# Side-chain chemistry of a nanobody designed against an AbiEi antitoxin

A surface that mixes aromatic rings, exposed backbone and charged groups asks a binder to bury greasy atoms without leaving polar ones unpaired. Such a site was addressed here on an AbiEi antitoxin, a transcriptional regulator of a type IV toxin-antitoxin system. All structures and binding effects were computed, and none was measured.

Target sequence: MTFLEFKNKMFDLACFNIYQVYAWQPDFDRNNLTRWAKKGYLIRLRQGYFAFSEYKSKPDYSFYFANRIYRPSYISLHTTLSFYGMIPEAVVQISSVTTLKTASFANDFGEYSYKNVKENLLFGYDLKPIADNCTIQFATPEKALLDLLYLYPFYDSEQELEELRLDEDYLHNDLNKDLLMDYCDKFQSKALDHRVKLLLKTYDL

Starting nanobody: QVQLQESGGGLVQAGGSLRLSCAASGSVSRFQMMGWYRQAPGKQREFVAISTFLGDRLAGSVKGRFTISRDNAKNTVYLQMNSLEPEDTAVYYCNVLHNMRGYWGQGTQVTVSA

Backbone model:
């Protein structure tokens, strides 16, 4: 099969794994994927996952791939905080939370980081639409903040929390404090409860 | 690599308007995030505006007065600043995220006199 025939079938998926190819073509020669990646037609996202190189020109698809290559997961942490303007600069890594083991991948779309949490903590994300009827799983600001405090236990002093430089206008005027506390209770973590109380004190909330 | 050049700053009286421009060496339609930050003398850099797939967000101190936008044909990001106040005096920086890398302009001075 030619690359053009493959692309005509698979292109709109944006990315795919080998099992999706076999579901369409059981006799598919998987060496084609390696050959086409070497030619620059495909980008390897991680072992067994590929994207069409044309998607480099579509900026939101790097976030879509974060959800697709390591499931279940959602984007959170510094990535979500940056995108809501809660921290002072853009981050260069797509940070996600997962129930799978902690892992990282690097590819031509960027660096992807996944932090493990227990299954009961896989909540507090929205389905955000991007182009072409695709959606991404993207944490709410409240959940991204809690995920950060939960997963980075050194945020346990006013000085450490001040060094996050959270945007005070956002915290006072846009953060949903009731939702933050409702989500915090679901972690059932005394250590997180302590860090959240300390955060509220640090930023006069 | 992306290079950014801010322009459009200057001296303006309170109540006036300025439009800052950030000319990019690449296509602005490919940016994952575009933003404006500012730093007043003796203060830390602070958030002003960002645009992402979540839409636009403005800092509370500039809501209703400032607007962020882009012109894909000119590869330029804009900050429209209306009803300027002396407290808006700062160096304004353009910031973008492209291919998951962050880039900053060198800044443009805005001075608002009483």
């Amino acid at each position: 099969m030619t690359f053009l025939e493959f692309k005509n079938k698979m292109f709109d998926l944006a990315c795919f794994n080998i099992y999706q190819v076999y579901a369409w073509q059981p006799d598919f020669d998987r060496n084609n994927l390696t050959r086409w990646a070497k030619k620059g037609y495909l980008i390897r996202l991680r072992q067994g996952y590929f994207a069409f190189s044309e998607y480099k020109s579509k900026p939101d698809y790097s976030f879509y791939f974060a959800n697709r290559i390591y499931r279940p997961s959602y984007i959170s942490l510094h990535t979500t905080l940056s995108f809501y303007g809660m921290i002072p600069e853009a981050v260069v890594q797509i940070s996600s939370v997962t129930t799978l083991k902690t892992a990282s991948f690097a590819n031509d779309f960027g660096e992807y980081s996944y932090k493990n949490v227990k299954e009961n903590l896989l909540f507090g994300y929205d389905l955000k639409p991007i182009a072409d009827n695709c959606t991404i799983q993207f944490a709410t600001p409240e959940k991204a903040l809690l995920d950060l405090l939960y997963l980075y236990p050194f945020y346990d002093s006013e000085q450490e929390l001040e060094e996050l430089r959270l945007d005070e206008d956002y915290l006072h005027n846009d953060l949903n404090k009731d939702l933050l506390m409702d989500y915090c209770d679901k972690f059932q973590s005394k250590a997180l409860d302590h860090r959240v109380k300390l955060l509220l004190k640090t930023y006069d909330l | 690599q992306v290079q950014l050049q801010e322009s459009g700053g200057g001296l303006v009286q309170a109540g006036g308007s300025l439009r800052l421009s950030c000319a990019a060496s690449g296509s602005v339609s490919r940016f994952q995030m575009m933003g404006w930050y500012r730093q007043a003398p003796g203060k830390q850099r602070e958030f002003v505006a960002i645009s992402t797939f979540l839409g636009d967000r403005l800092a509370g101190s500039v809501k209703g007065r400032f607007t962020i936008s882009r012109d894909n044909a000119k590869n330029t990001v804009y900050l429209q600043m209306n009803s300027l106040e002396p407290e808006d005096t700062a160096v304004y920086y353009c910031n973008v995220l492209h291919n998951m890398r962050g880039y900053w302009g060198q800044g443009t001075q805005v001075t608002v006199s009483a």

Residues are numbered sequentially along each chain, without an antibody numbering scheme. Each design made one change to the nanobody and was compared with the baseline, the best design up to that point.

## CDR1 and the CDR2 tip

Met33Arg replaced a CDR1 methionine that rested against target Ala90. Versus the starting baseline, the variant was predicted to be a far stronger binder, and it became the new baseline. Arginine kept the Ala90 contact and hydrogen-bonded to the backbone of target Val91, while binder Arg30 gained a salt bridge to target Asp60. A long side chain with a hydrogen-donating tip probably suited this partly exposed loop.

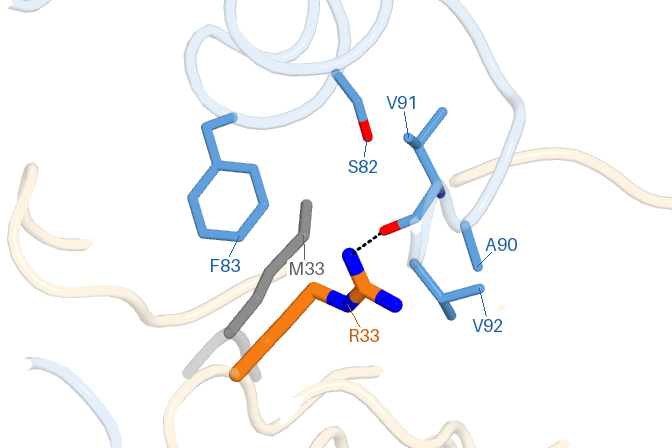
Met33Arg near target Ala90 and Val91, with the old side chain gray, the new one orange and target residues blue. Throughout, dashed lines are the polar contacts of just the one model drawn; the description keeps to bonds found in a majority of the models.

Leu54Phe enlarged a CDR2 residue lying against target Phe83, Tyr84, Lys128 and Phe138. The variant showed much poorer predicted binding. The ring traded Tyr84 for Ile136, the pose shifted, and binder Arg33 lost its hold on target Ala90 and Val91, suggesting that the extra bulk did not fit.

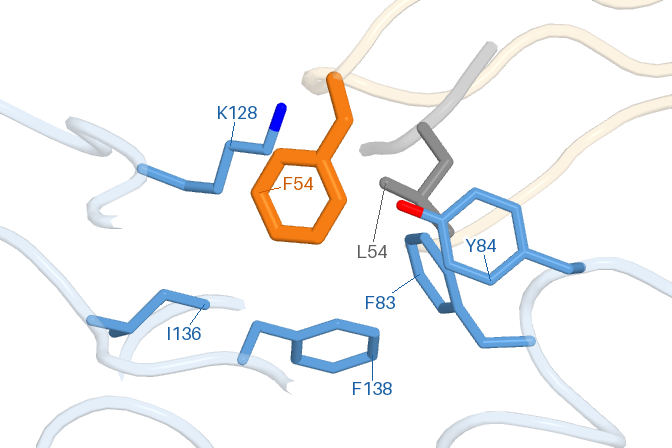
Leu54Phe among target Phe83, Tyr84, Lys128, Ile136 and Phe138.

Arg30Lys altered the CDR1 partner of target Asp60. Swapped into the baseline, it impaired modelled binding. Lysine lay against target Ser57 without forming the salt bridge, so arginine's reach and broad charged tip apparently mattered beyond charge alone.

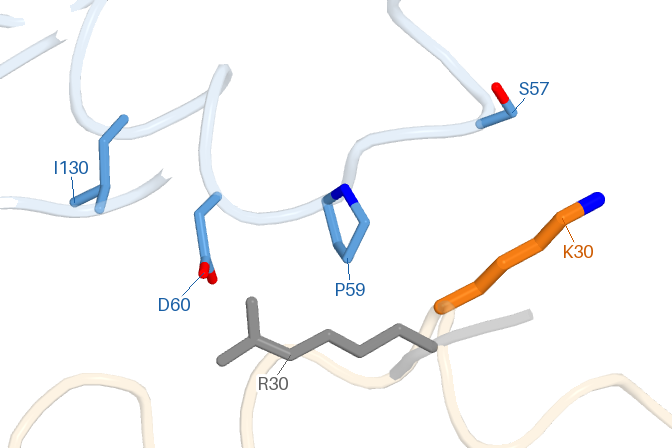
Arg30Lys near target Ser57 and Asp60.

## The Pro59 and Phe63 region

Asn99Arg changed a CDR3 residue that only grazed target Lys56, Pro59 and the Asp108 to Gly110 stretch. The variant was expected to be a weaker binder than the baseline. Its positive charge sat near Lys56, a likely source of repulsion, and binder Arg30 and Arg33 lost their polar bonds to the target.

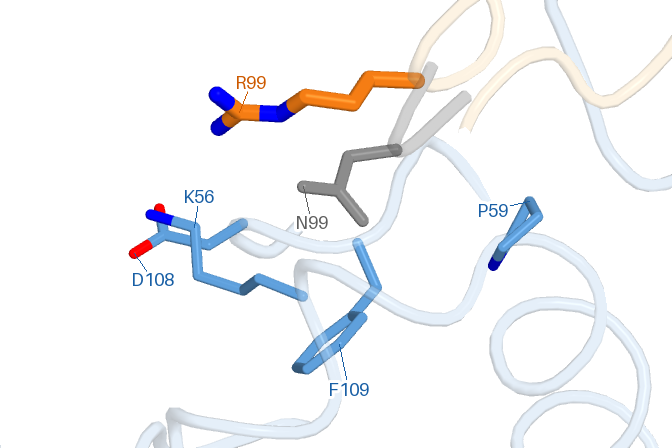
Asn99Arg beside target Lys56, Pro59, Asp108 and Phe109.

Gln32Leu removed a CDR1 amide that touched target Pro59 and hydrogen-bonded to its backbone and to Ser62. Computed binding was much poorer. Leucine contacted target Pro59, Phe63 and Phe83, but this packing evidently could not repay the lost hydrogen bonds.

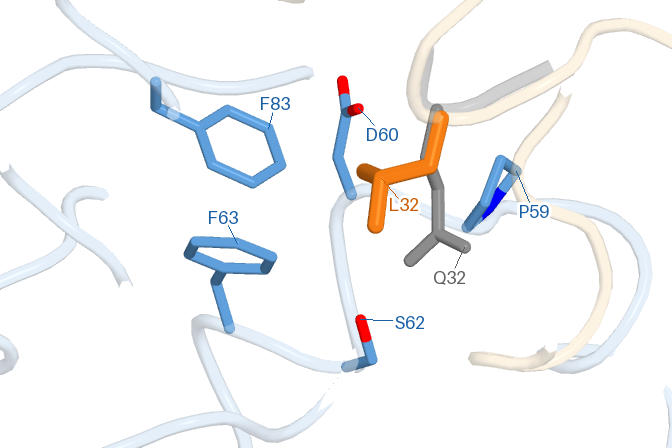
Gln32Leu near target Pro59, Ser62, Phe63 and Phe83.

Phe53Leu shrank a CDR2 residue nestled among target Phe63, Phe83, Ile130, Ile136 and Phe138. The change severely impaired predicted binding. Leucine retained only Phe63, probably leaving the hydrophobic pocket underfilled.

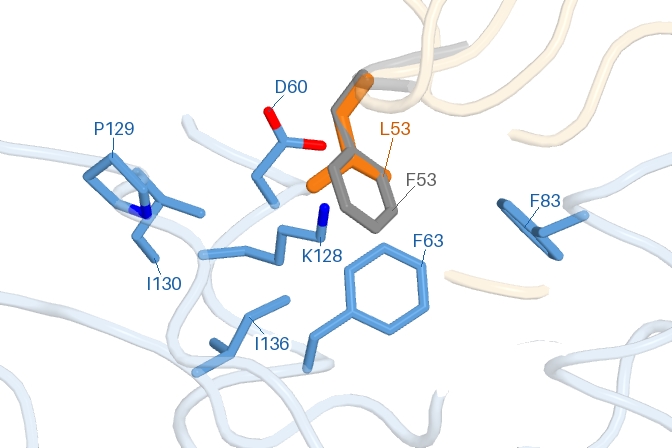
Phe53Leu with target Phe63, Phe83, Ile130 and Ile136.

## The Phe83 to Val92 segment and its flanks

Leu97Ile moved the branch point of a CDR3 side chain touching target Phe83 and Val92. Against the baseline, the variant was modelled as the weaker binder. Isoleucine exchanged Val92 for Ala90, and binder Arg33 lost its Ala90 and Val91 contacts. Branching nearer the backbone may have displaced that arginine.

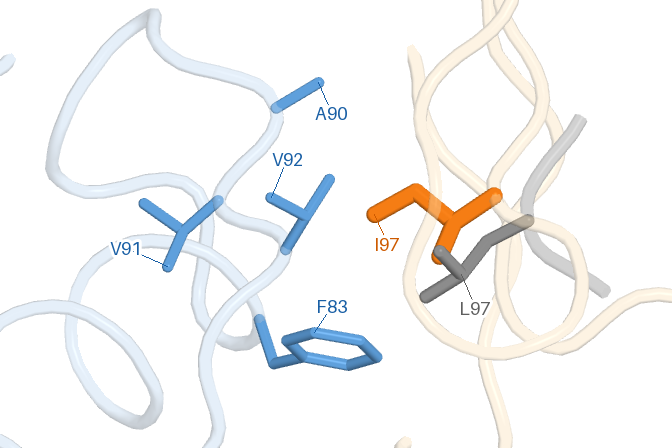
Leu97Ile near target Phe83, Ala90 and Val92.

Arg57Ile replaced a CDR2 arginine that leaned on target Tyr84. The variant showed far poorer predicted binding. The nanobody adopted a different pose, with isoleucine merely brushing target Ser57 and Pro59. Arginine against the tyrosine ring may have helped set the original orientation.

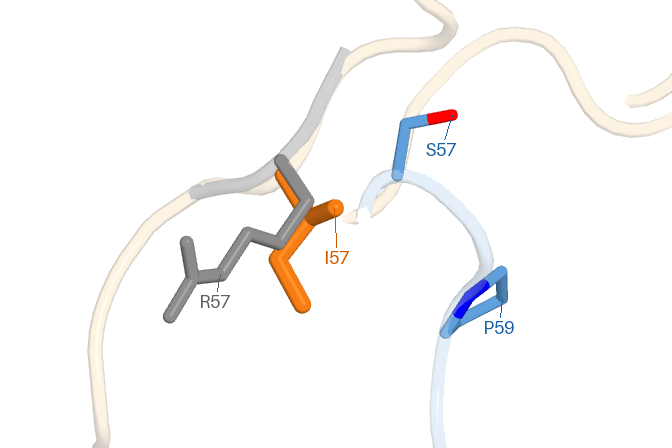
Arg57Ile near target Ser57 and Pro59, with the old binder laid onto the new pose.

His98Lys changed a CDR3 residue at the fringe of target Lys56 and Pro59. Introduced into the baseline, it weakened computed binding. Lysine found no lasting partner, and binder Arg30 and Arg33 again lost their polar bonds. Positive charge near target Lys56 was a plausible cause.

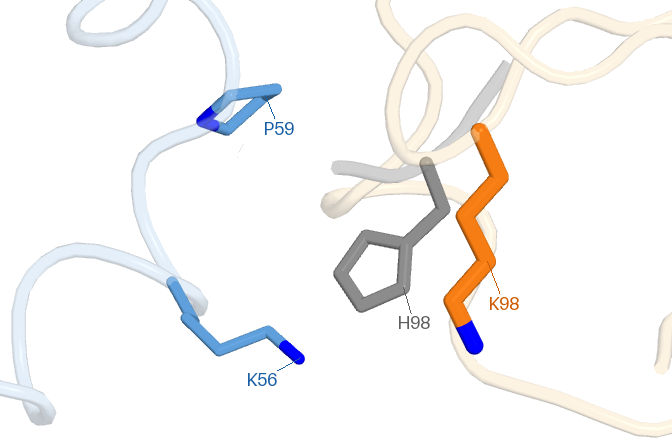
His98Lys near target Lys56 and Pro59.

Asn95Asp added a negative charge at the base of CDR3, where asparagine scarcely reached target Ala90. The variant was predicted to be the stronger binder and was carried forward with Arg33. Aspartate remained just as peripheral, while binder His98 settled against target Pro59 and binder Gln32 lost its bond to target Ser62. These contacts did not explain the gain.

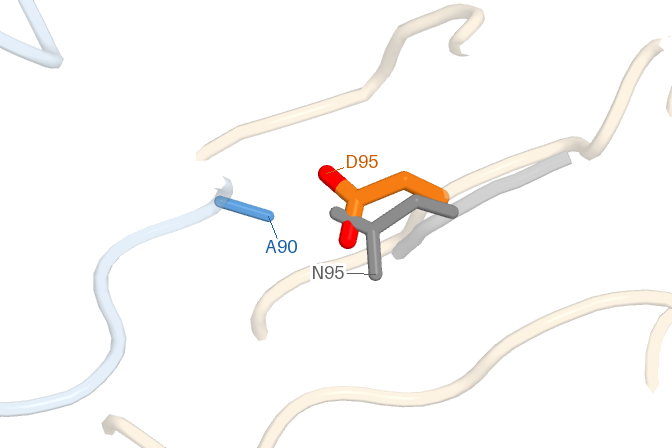
Asn95Asp near target Ala90.

Arg57Pro again replaced the arginine resting on target Tyr84. Modelled binding was much poorer. Proline made no persistent contact, binder Phe47 lost its backbone hydrogen bond with target Pro88, and binder Lys63 lost its salt bridge to target Asp169. Losing the Tyr84 contact may have loosened the adjoining framework.

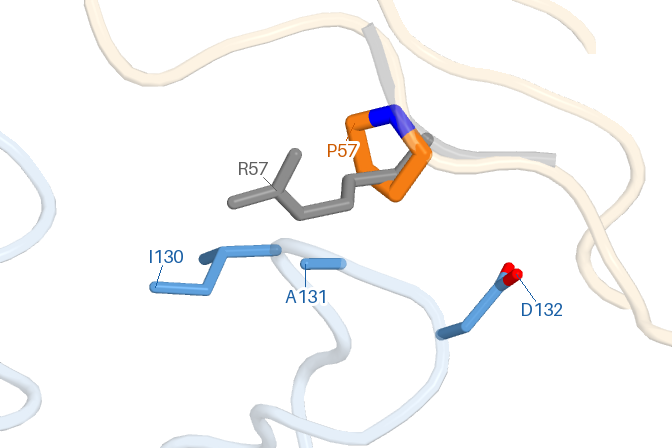
Arg57Pro with target Ile130, Ala131 and Asp132, the old binder laid onto the new pose.

Arg33Gln shortened and neutralized the residue contacting target Ala90 and the Val91 backbone. The change greatly impaired predicted binding. Glutamine touched target Phe83 instead, and binder Phe47 separated from target Pro88. Although it can donate hydrogen bonds, glutamine probably lacked the reach or charge needed here.

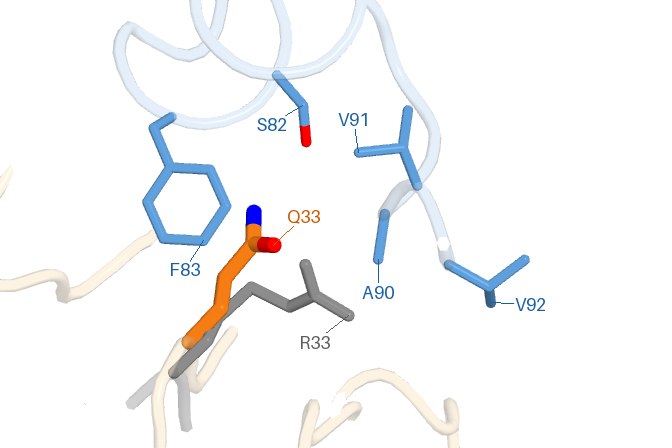
Arg33Gln near target Phe83, Ala90 and Val91.

Arg57Ser put a small polar residue in place of the arginine on target Tyr84. Versus the baseline, the variant was expected to be a far weaker binder. No reliable pose emerged, so its contacts could not be interpreted, though the result fitted a need for arginine's long side chain.

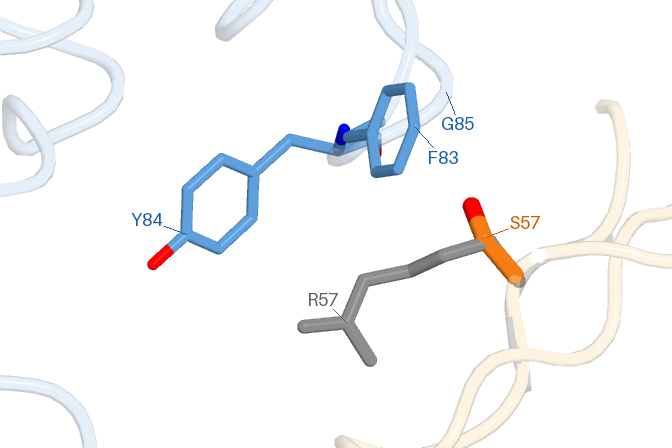
Arg57Ser with target Phe83, Tyr84 and Gly85, the variant laid onto the earlier design's pose.

## The Lys56 edge and the hydrophobic core

Asn99Leu replaced an asparagine that, in this baseline, hydrogen-bonded to the backbone of target Lys56. The variant showed better predicted binding and became the baseline, retaining Arg33 and Asp95. Leucine packed against target Lys56, Pro59 and Phe109, and binder Gln32 regained its bond to target Ser62. Covering this nonpolar patch without adding charge apparently outweighed the lost hydrogen bond.

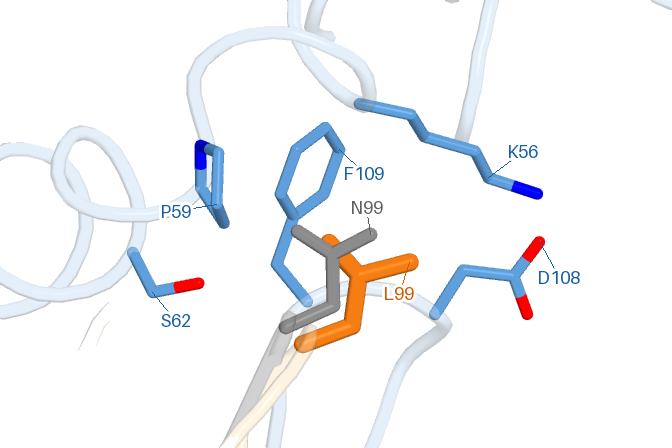
Asn99Leu beside target Lys56, Pro59 and Phe109.

Val28Ile slightly enlarged a CDR1 residue with no consistent target contact. The change left computed binding about the same and was not kept. Isoleucine likewise stayed clear of the target.

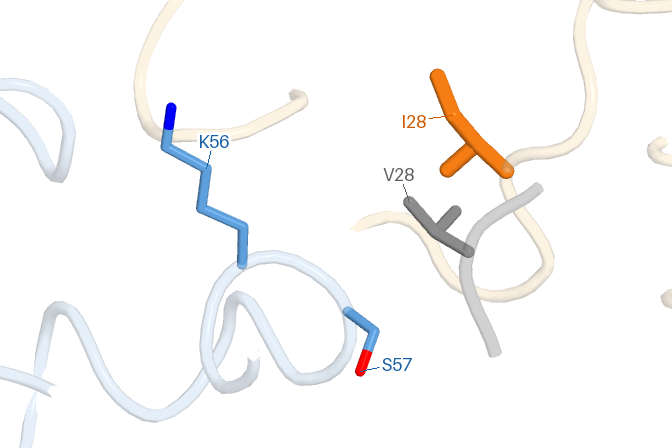
Val28Ile with target Lys56 and Ser57.

Met100Trp replaced a CDR3 methionine surrounded by target Ser62, Phe63, Val92, Ile94, Phe109 and Gly110. The variant was predicted to be a weaker binder than the baseline. Tryptophan hydrogen-bonded to Ser62 and reached target Thr79, Phe83 and Gln93, but lost Phe109, and the backbone bond between binder Phe47 and target Pro88 disappeared. The rigid ring may have filled this pocket at the expense of the fit elsewhere.

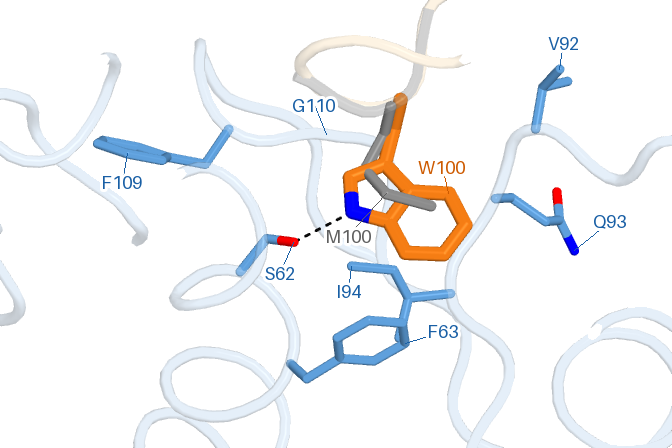
Met100Trp among target Ser62, Phe63, Val92, Ile94 and Phe109.

Arg33Tyr substituted an aromatic residue for the arginine contacting target Ala90 and Val91. Modelled binding was much poorer. Tyrosine touched target Phe83 and Ala90 but, like methionine and glutamine, did not bond to the Val91 backbone, pointing again to that bond's importance.

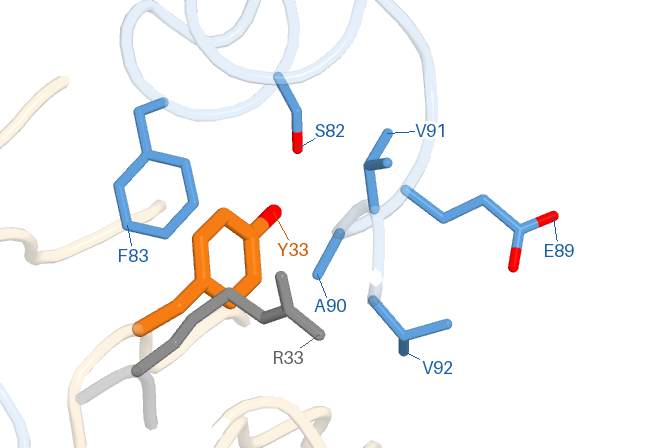
Arg33Tyr near target Phe83, Ala90 and Val91.

Phe53Ala removed the ring from the pocket lined by target Phe63, Phe83, Ile130, Ile136 and Phe138. The change sharply reduced predicted binding. Alanine touched only Ile130, and neighbouring binder Leu54 lost target Tyr84. As with leucine, the pocket was probably left too empty.

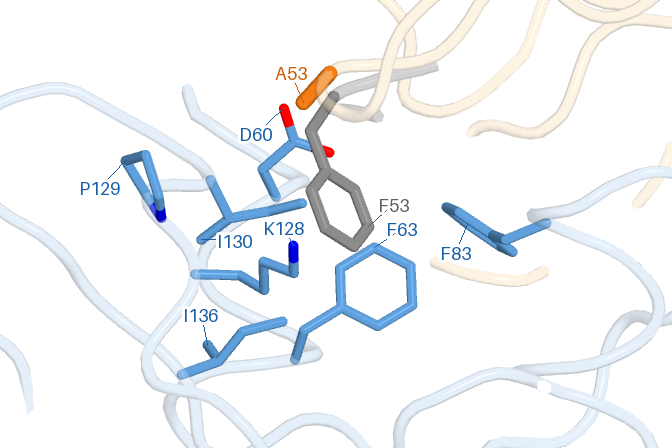
Phe53Ala with target Phe63, Phe83, Ile130 and Ile136.

## The assembled interface

The best design combined Met33Arg/Asn95Asp/Asn99Leu. It had a confidently modelled interface and was predicted to bind far better than the starting nanobody.

Final sequence: QVQLQESGGGLVQAGGSLRLSCAASGSVSRFQRMGWYRQAPGKQREFVAISTFLGDRLAGSVKGRFTISRDNAKNTVYLQMNSLEPEDTAVYYCDVLHLMRGYWGQGTQVTVSA

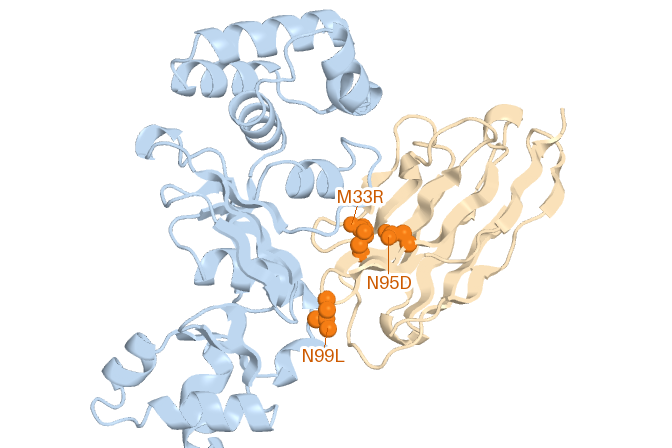
The final complex, with the target pale blue, the binder pale orange and side chains differing from the start as orange spheres.

## What the predictions favored

The predictions favored hydrophobic side chains matched to their spaces: on the binder, an aromatic Phe53 in the pocket around target Phe63 and Phe83, Leu54 beside it, Leu97 against target Val92, flexible Met100 near target Ile94, and Leu99 over target Pro59 and Phe109. Around them, they favored specific polar partners: binder Arg33 for the target Val91 backbone, Gln32 for target Pro59 and Ser62, Arg30 for target Asp60, and Arg57 against target Tyr84. Binder Asp95 was preferred for reasons that remained unclear.

They disfavored positive charge at binder positions 98 and 99 near target Lys56, larger rings at 54 and 100, smaller residues at 53, isoleucine at 97, a purely nonpolar residue at 32, and every tested replacement of the arginines at 30, 33 and 57. Extra local contact was a poor guide when it came at the cost of hydrogen bonds to the target's backbone.